# Nanobody substitutions against DNA polymerase III subunit epsilon

The target is bacterial DNA polymerase III subunit epsilon.

Target sequence: MTFTAIDFETATAFHPCSVGIVTVENGIVIDEFVTLIQPPNNLYSPFTIQVHGIYPSDTARAKNFLQVFPEIQKRLQNRVIVAHNESFDRNVLAKSMAYYGLNYEDLNIASRWECTVKIYKAKGIKPTKLSDCCREMNVKLNHHEALSDARACAQLFLRQ

Starting nanobody, numbered sequentially along the chain: QVQLAESGGGLVQPGGSLRLSCSASGGTSGLIKMGWYRQAPGKQRELVASIGIYGRRNTNYADSVKGRFTISRDNVEKRVYLEMNNLKPEDTAVYYCNAEYARRNYWGQGTQVTVSS

The two are predicted to dock like this:
């Protein structure tokens, strides 16, 4: 299997504050990437901070999405993209690109998303939260950290 | 290729303090984890402290240094620091900077820390 797994953590609305990306070629992890992202005006909702523990102070000097985008683009371009609840990460990506005047269709991934929630639900796994699927499949997880979540998602897809 | 450069080692009396610094250069986009290991004569290299990209919430310390050592990280300048306080003779070792990038671990050349009266 050849694919890219992605996970975003969001600060407020669709604006990411971190991203983790795992590249798999022929069933082997060949690259891993993680970075913090400064959301517009470095603004956060208190709710998201409680979930992932990323604070405005952590992103005060971080690159914004536009500045990080070249690293994201080279890992996603023309690939099968895997996410746990893919509609969330797809929406974060597409809306963040539009916010900075970037064209989502240029990535050539619109029809290439795979959702590990849907895959594991079809197997009869319940509940289908990332932590529950990882426990069932004996996959290590440090949940709500973008790289750990992306790693777990990649392993769930490989073990399907 | 990531390259790591350490500084700040030296000789200090028991109870003293030192600050180690490590800078990363070369393909350093997306450094995942940085840290410090140490190796005393005749002993295996051991983890002292590590820090992930989320900074202070991503720290791990060896039990023997908790409360005395503090690791910090500057993601923009690609630097990691180890503030060592209340140093003891058993802290004497060569201290190595470590960085994780793209599933590989990179190591510095090491810096000697000697705690002796």
């Amino acid at each position: 299997m050849t694919f890219t797994a992605i996970d975003f953590e969001t600060a407020t609305a669709f604006h990411p504050c971190s991203v983790g990306i795992v590249t798999v070629e022929n069933g082997i992890v060949i690259d891993e990437f993680v970075t913090l992202i400064q959301p517009p005006n470095n603004l956060y909702s208190p709710f998201t901070i409680q979930v992932h523990g990323i604070y405005p102070s952590d992103t005060a000097r971080a690159k914004n999405f536009l500045q990080v985008f070249p690293e994201i683009q080279k890992r996603l371009q023309n690939r099968v993209i895997v996410a746990h609840n893919e509609s969330f990460d797809r929406n974060v990506l597409a809306k963040s690109m539009a916010y900075y005047g970037l064209n989502y269709e240029d990535l050539n991934i619109a029809s290439r998303w795979e959702c590990t929630v849907k895959i594991y639900k079809a197997k009869g796994i319940k509940p289908t939260k990332l932590s529950d699927c990882c426990r069932e499949m004996n996959v290590k997880l440090n949940h709500h950290e973008a790289l750990s979540d992306a790693r777990a998602c990649a392993q769930l897809f490989l073990r399907q | 290729q990531v390259q790591l450069a350490e500084s700040g080692g030296g000789l200090v009396q028991p109870g003293g303090s030192l600050r180690l610094s490590c800078s990363a250069s070369g393909g350093t986009s997306g450094l995942i984890k940085m840290g410090w290991y140490r190796q005393a004569p005749g002993k295996q290299r051991e983890l002292v402290a590590s820090i992930g990209i989320y900074g202070r919430r991503n720290t791990n310390y060896a039990d023997s240094v908790k409360g005395r050592f503090t690791i910090s990280r500057d993601n923009v300048e690609k630097r990691v620091y180890l503030e060592m306080n209340n140093l003891k003779p058993e802290d004497t070792a060569v201290y190595y900077c470590n960085a994780e990038y793209a599933r590989r671990n990179y190591w510095g050349q090491g810096t000697q820390v000697t705690v002796s009266s």

All structures and binding effects described here are computed predictions, not laboratory measurements.

## Y to R at position 54

Predicted affinity falls when Y becomes R at position 54 in CDR2. The binder's Y54 rests against target L36, I54 and E145 and hydrogen-bonds to the backbone of A146. With arginine the complex cannot be modelled reliably, suggesting that a positive charge suits this site poorly. The starting design remains the parent sequence, the best so far and the basis for comparison.

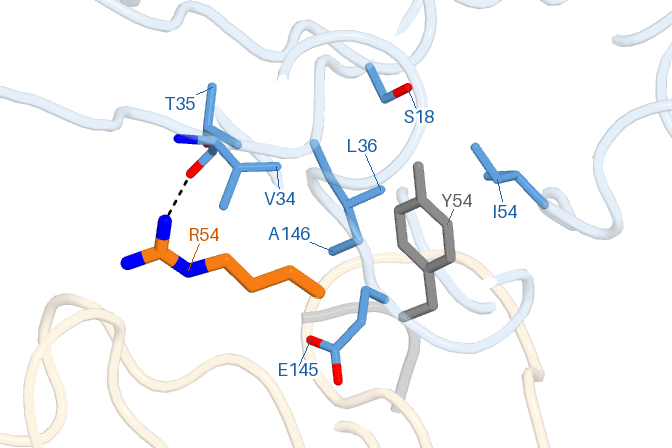
Y to R at position 54 near target L36, I54, E145 and A146, with the old side chain gray, the new one orange and target residues blue. Here and below, any dashes link polar atoms that lie close in one sampled model; the text counts only contacts that most of the models share.

## E to Q at position 100

Changing E to Q at position 100 in CDR3 gives a variant that comes out behind in the prediction. The binder's E100 forms a salt bridge with R151 on a target helix. Glutamine has a similar shape but no charge, and the placement of the variant is uncertain, so the ion pair probably matters. Glutamate stays.

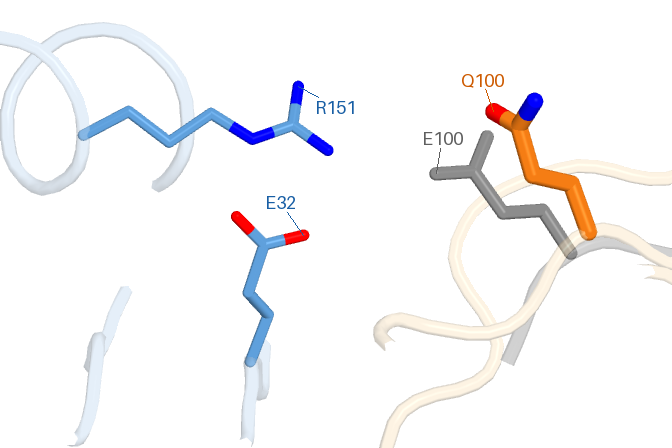
E to Q at position 100, overlaid on the parent pose, with target E32 and R151.

## R to G at position 57

With R to G at position 57 in CDR2, the nanobody is expected to be a weaker binder. Its R57 lies along target G53 and Y55, hydrogen-bonds to the G53 backbone and pairs with D58. Glycine removes the side chain and may loosen CDR2. No dependable pose emerges, and arginine is retained.

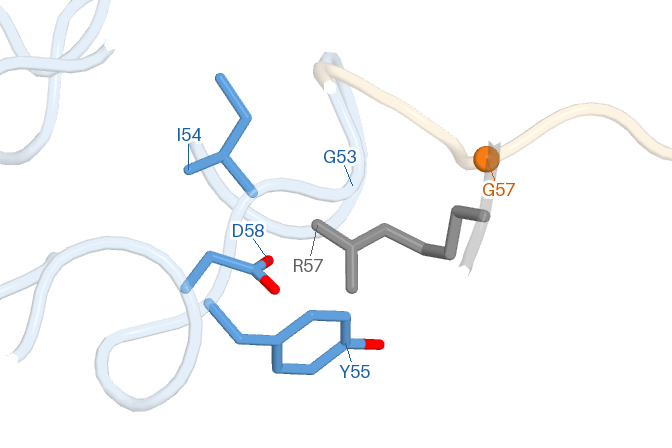
R to G at position 57, with target G53, Y55 and D58.

## Y to E at position 54

Substituting Y to E at position 54 makes predicted affinity rise. The tyrosine's contacts with target L36 and I54 give way to glutamate contacts with V34 and A146, while E145 remains a neighbor. Hydrogen bonding now extends from the backbone of target A146 to that of L147. These residues begin a helix, where exposed amide groups and a partial positive charge would plausibly welcome a carboxylate.

The pose also shifts: binder R56 gains a hydrogen bond to target S57, and binder R57 loses its salt bridge to target D58. This variant becomes the parent sequence.

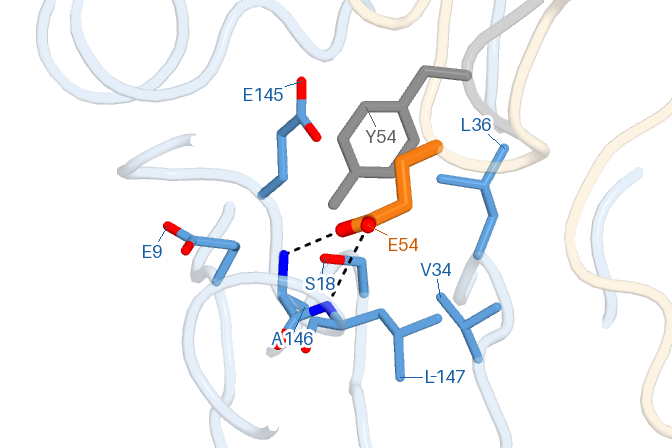
Y to E at position 54, with target V34, L36, E145, A146 and L147.

## L to I at position 31 and R to S at position 103

Together, L to I at position 31 in CDR1 and R to S at position 103 in CDR3 come out far behind in the prediction. In the parent sequence, binder L31 only grazes target V34, while binder R103 hydrogen-bonds to the backbone of target V29 and leans on I30. The variant has no trustworthy pose, and this pairing alone cannot show which substitution is responsible. Neither is kept.

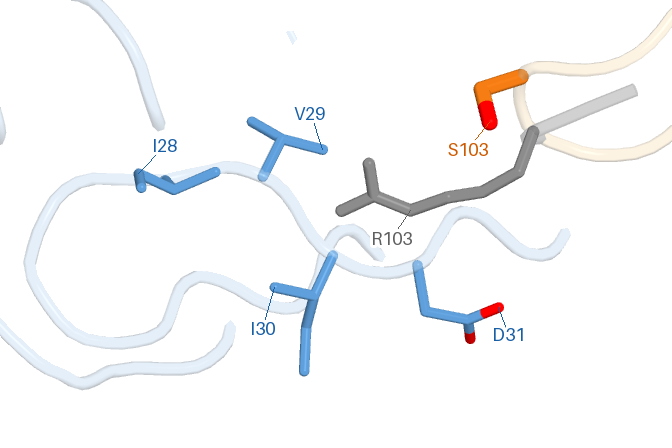
R to S at position 103 in the double variant, overlaid on the parent pose, with target V29 and I30.

## R to S at position 103

On its own, R to S at position 103 lowers predicted affinity, though less than the pair does. The binding geometry is again unresolved. Serine may offer too little side-chain surface to cover the target strand at V29 and I30, and the parent sequence keeps R103.

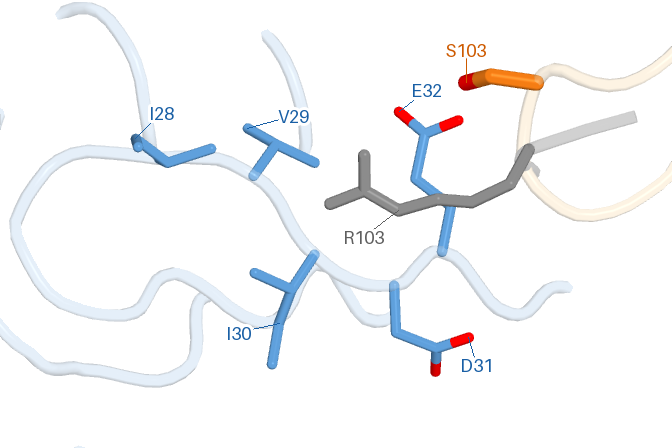
R to S at position 103, overlaid on the parent pose, with target V29, I30 and D31.

## L to I at position 31

L to I at position 31 alone is expected to give a much weaker binder, so it can account for much of the pair's predicted loss. The model finds no reliable pose, a result that leucine's marginal contact with target V34 does not explain. Isoleucine branches closer to the backbone and may disturb this version of CDR1. L31 is retained.

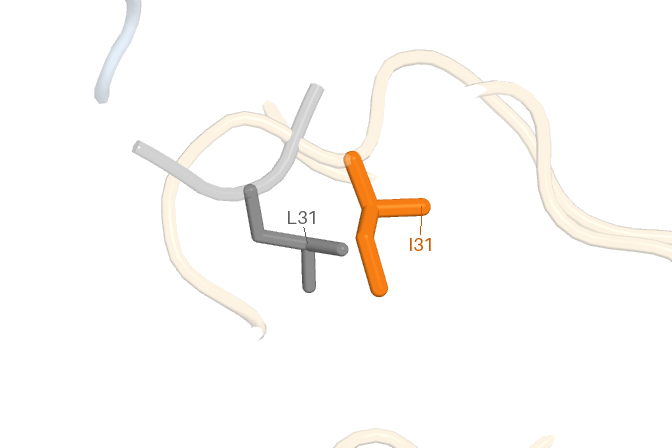
L to I at position 31, with no target residue near enough to be drawn.

## N to R at position 58

Predicted affinity falls sharply with N to R at position 58 in CDR2. The binder's N58 sits against E145 in a target loop and hydrogen-bonds to it. Arginine could in principle pair with that glutamate, yet the variant cannot be placed with confidence. The spacing probably suits a short amide better, and asparagine stays.

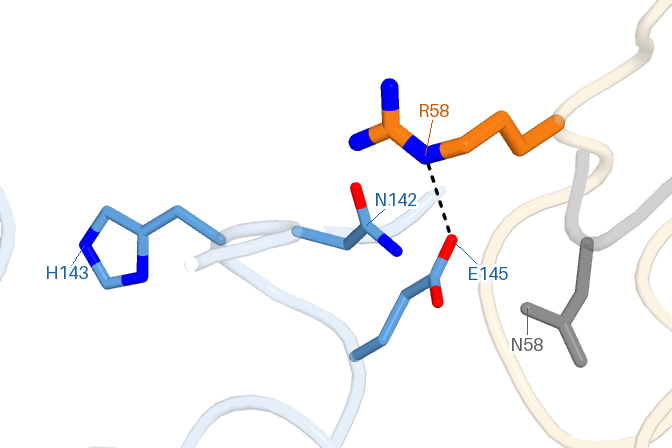
N to R at position 58, with target N142, H143 and E145.

## E to D at position 54

The variant with E to D at position 54 ends up far behind in the prediction. Aspartate preserves the charge but is shorter by a methylene group, and its pose is undetermined. Glutamate's length is probably needed to reach the backbone of target A146 and L147 while lying against V34. E54 is kept.

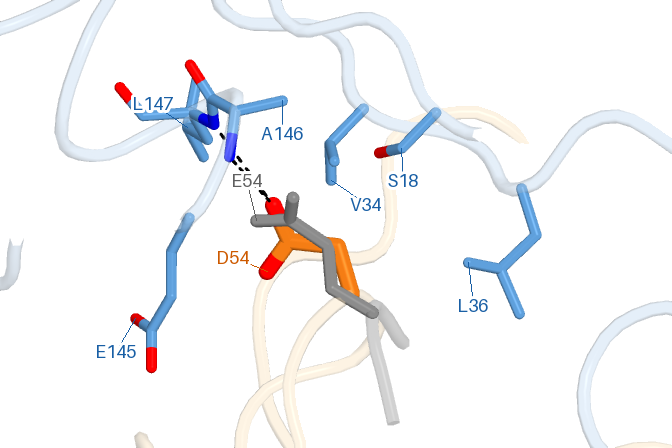
E to D at position 54, with target V34, E145, A146 and L147.

## I to T at position 32

A much weaker binder is expected from I to T at position 32 in CDR1. The binder's I32 makes a hydrophobic contact with target L147. Threonine keeps the branching but is smaller and polar, which would suit a leucine partner less well. The prediction settles on no clear pose, and the substitution is dropped.

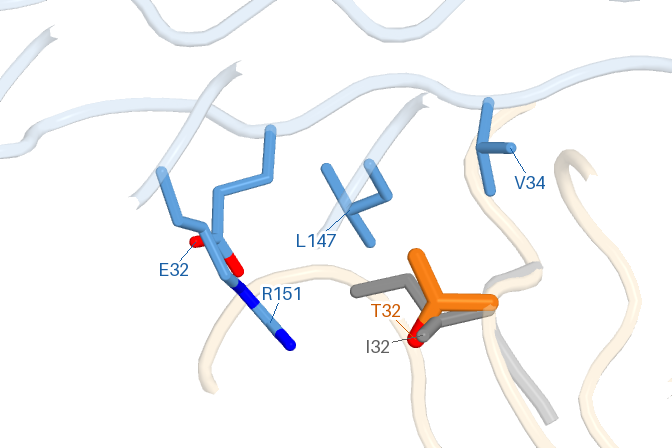
I to T at position 32, overlaid on the parent pose, with target V34, L147 and R151.

## I to L at position 32

For I to L at position 32, predicted affinity also falls steeply, again without a credible pose. Leucine matches isoleucine in size and hydrophobicity, so a nonpolar side chain is not sufficient. Together with the threonine result, this suggests that isoleucine's particular shape matters, either against target L147 or within CDR1. The parent sequence is unchanged.

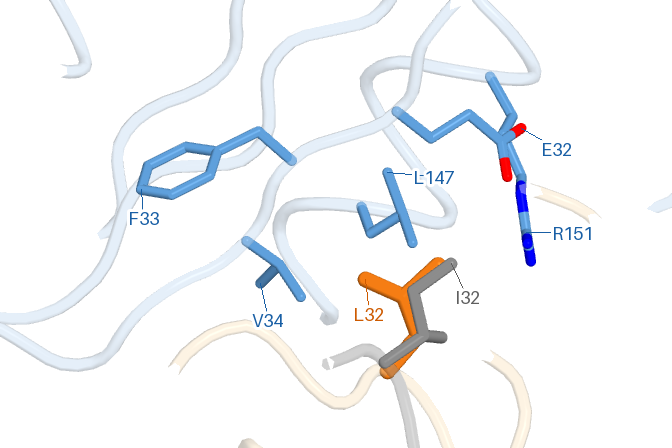
I to L at position 32, with target V34, L147 and R151.

## R to Q at position 57

Replacing R with Q at position 57 puts the variant far behind in the prediction and leaves its orientation in doubt. In the current parent sequence, binder R57 rests on target H52 and G53 and no longer pairs with D58. That salt bridge therefore cannot explain the result. Arginine's reach, which neither glycine nor glutamine matches, may be what counts, and R57 stays.

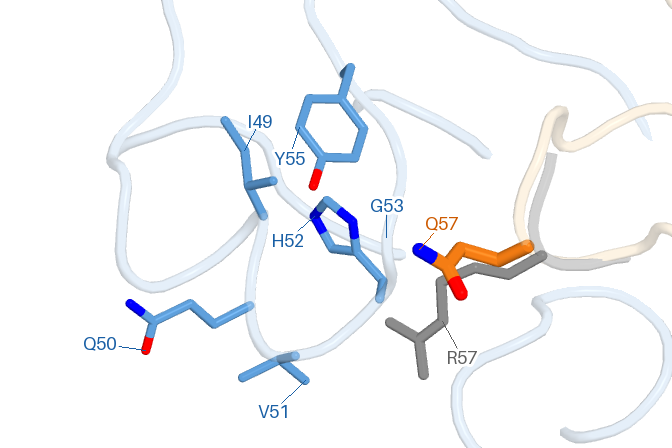
R to Q at position 57, with target V51, H52 and G53.

## R to T at position 103

Predicted affinity is about unchanged by R to T at position 103. Threonine loses the hydrogen bond to the backbone of target V29 and only brushes I30, so neither that bond nor the positive charge appears essential. The contacts do not explain why threonine is tolerated when serine is not. The parent sequence keeps arginine.

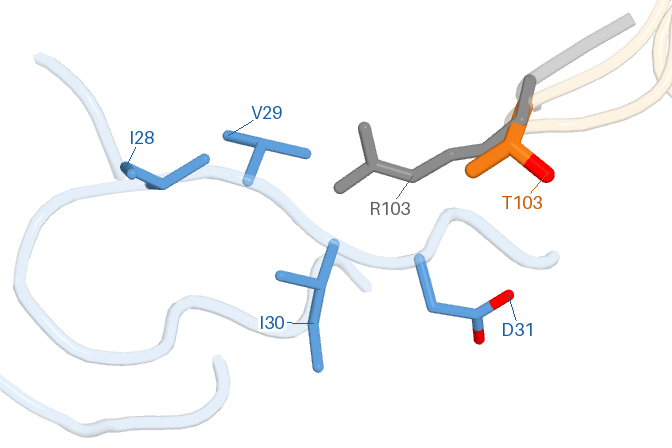
R to T at position 103, with target V29 and I30.

## L to M at position 31

With L to M at position 31, the design comes out behind in the prediction. Methionine makes no lasting contact with the target, whereas leucine lightly touches V34. Elsewhere, binder I32 gains contact with target V34 and binder A102 loses contact with target E32. Binder E100 forms a salt bridge with target R151 but also approaches the like-charged E32. These mixed changes point to no single cause, and the variant is set aside.

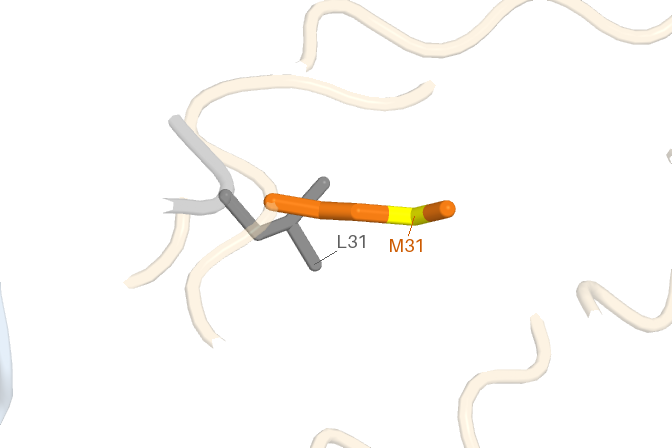
L to M at position 31, with no target residue within drawing range.

## L to I at position 31 and K to P at position 33

Combining L to I at position 31 with K to P at position 33, both in CDR1, is expected to give a stronger binder. Where leucine only grazed target V34, I31 forms a backbone-to-backbone hydrogen bond with it and lies against T35. Binder P33 meets target L147, whereas K33 had no persistent partner.

The pose shifts. Binder T28 gains a hydrogen bond to the backbone of target E32, binder I53 reaches target L147, and binder E54 reaches target L36. Binder I32 and A102 lose their contacts with target L147 and E32, respectively.

Because isoleucine alone is strongly disfavored, proline evidently changes its context, perhaps by holding CDR1 in a shape that pairs with the target strand. Proline's effect without I31 is untested. Both substitutions enter the parent sequence.

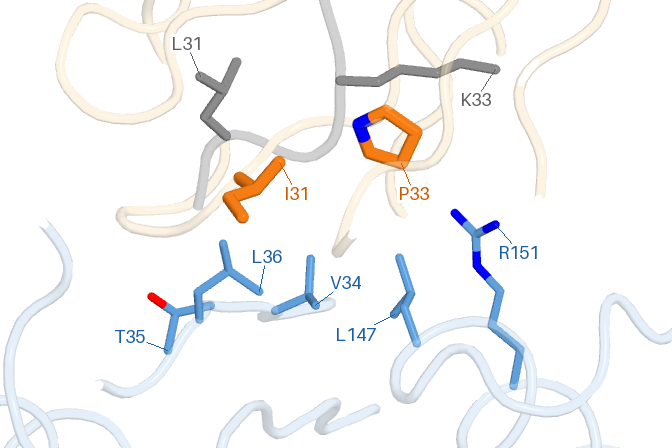
L to I at position 31 and K to P at position 33, with target V34, T35 and L147.

## I to F at position 31

Predicted affinity rises with I to F at position 31. Phenylalanine preserves the backbone hydrogen bond to target V34 and spreads over V34, T35 and L36, where isoleucine covered only T35. With P33 present, the broad ring probably buries more of this strand. Binder R57 also gains contact with target H52, and binder E100 gains a backbone hydrogen bond to target R151. Binder I53 and E54 lose their contacts with target L147 and L36, respectively. F31 is carried forward.

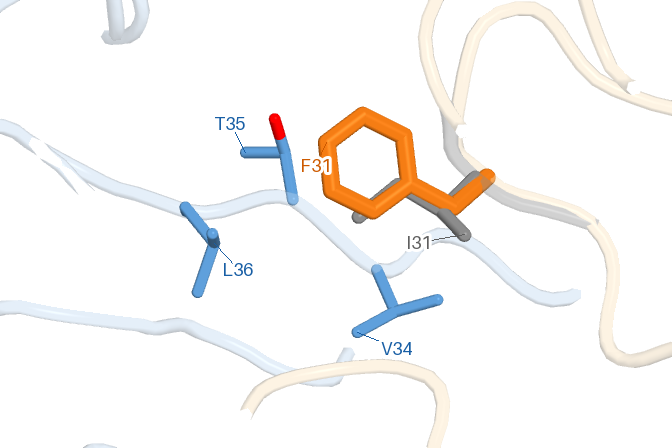
I to F at position 31, with target V34, T35 and L36.

## E to H at position 54 and N to K at position 58

The variant carrying E to H at position 54 and N to K at position 58 is expected to be a far weaker binder. In the parent sequence, E54 hydrogen-bonds to target S18 and the backbone of A146 and L147, despite the nearby negative charge of E145. Binder N58 hydrogen-bonds to that same E145. Removing the carboxylate and lengthening residue 58 both resemble earlier unfavorable changes, but their effects cannot be separated here. No convincing pose is obtained, and neither substitution is adopted.

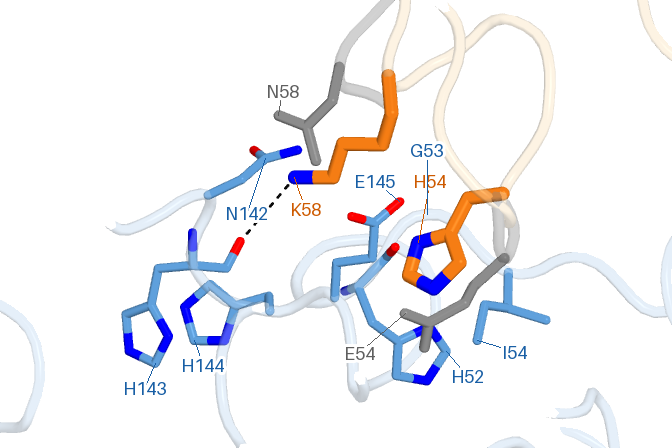
E to H at position 54 and N to K at position 58, with target I54, H143 and E145.

## F to Y at position 31 and R to H at position 103

When F to Y at position 31 accompanies R to H at position 103, predicted affinity falls. Y31 keeps phenylalanine's contacts with the target strand. H103 stays against target V29, adds a hydrogen bond to Q155 and avoids arginine's close approach to the positive R159.

Binder E54 regains target L36, but binder R56, R57 and A102 lose contact with target Y55, H52 and V29, respectively. These losses may outweigh the local gains, although neither substitution can be singled out. The parent sequence stands.

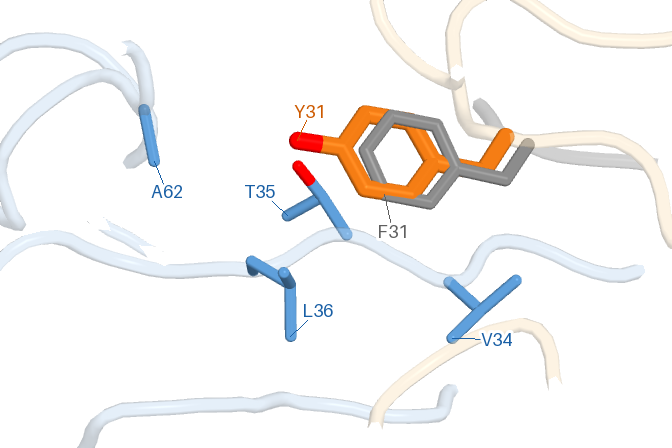
F to Y at position 31 in the double variant, with target V34, T35, L36 and A62.

## The best design and what the predictions favor

The best design carries L to F at position 31, K to P at position 33 and Y to E at position 54. It comes out far ahead of the starting nanobody in the prediction, with a confidently modelled interface.

Final sequence: QVQLAESGGGLVQPGGSLRLSCSASGGTSGFIPMGWYRQAPGKQRELVASIGIEGRRNTNYADSVKGRFTISRDNVEKRVYLEMNNLKPEDTAVYYCNAEYARRNYWGQGTQVTVSS

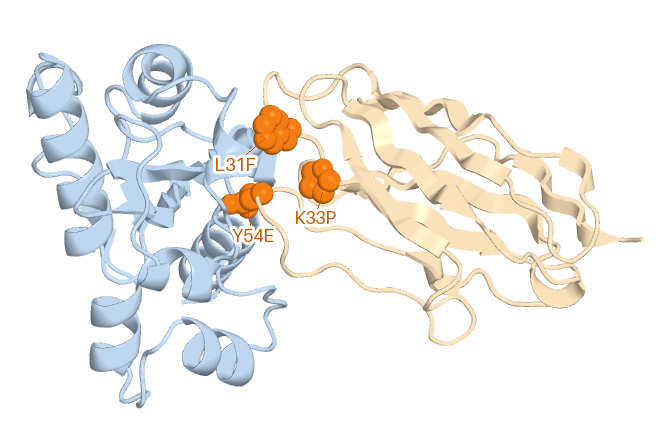
The final complex, with the target pale blue, the binder pale orange and side chains that differ from the start as orange spheres.

In CDR1, the predictions favor backbone pairing with target V34, a phenylalanine at binder position 31 covering the V34 to L36 strand, and a proline at 33 against target L147. Isoleucine is preferred at binder position 32, though that was tested only before proline was introduced.

In CDR2, they favor glutamate at binder position 54, long enough to reach the target backbone at A146 and L147, and a short amide at 58 beside target E145. Arginine is preferred at binder position 57, along target Q50 to G53, while the untested binder R56 pairs with target D58. In CDR3, they favor a negative charge at position 100 opposite target R151, and position 103 accepts arginine or threonine.

The predictions disfavor arginine or aspartate at binder position 54, shorter side chains at 57, a long basic residue at 58, loss of charge at 100 and serine at 103. At position 31, they disfavor isoleucine or methionine while K33 is present. Overall, this target appears to reward exact reach and loop shape more than simple charge matching.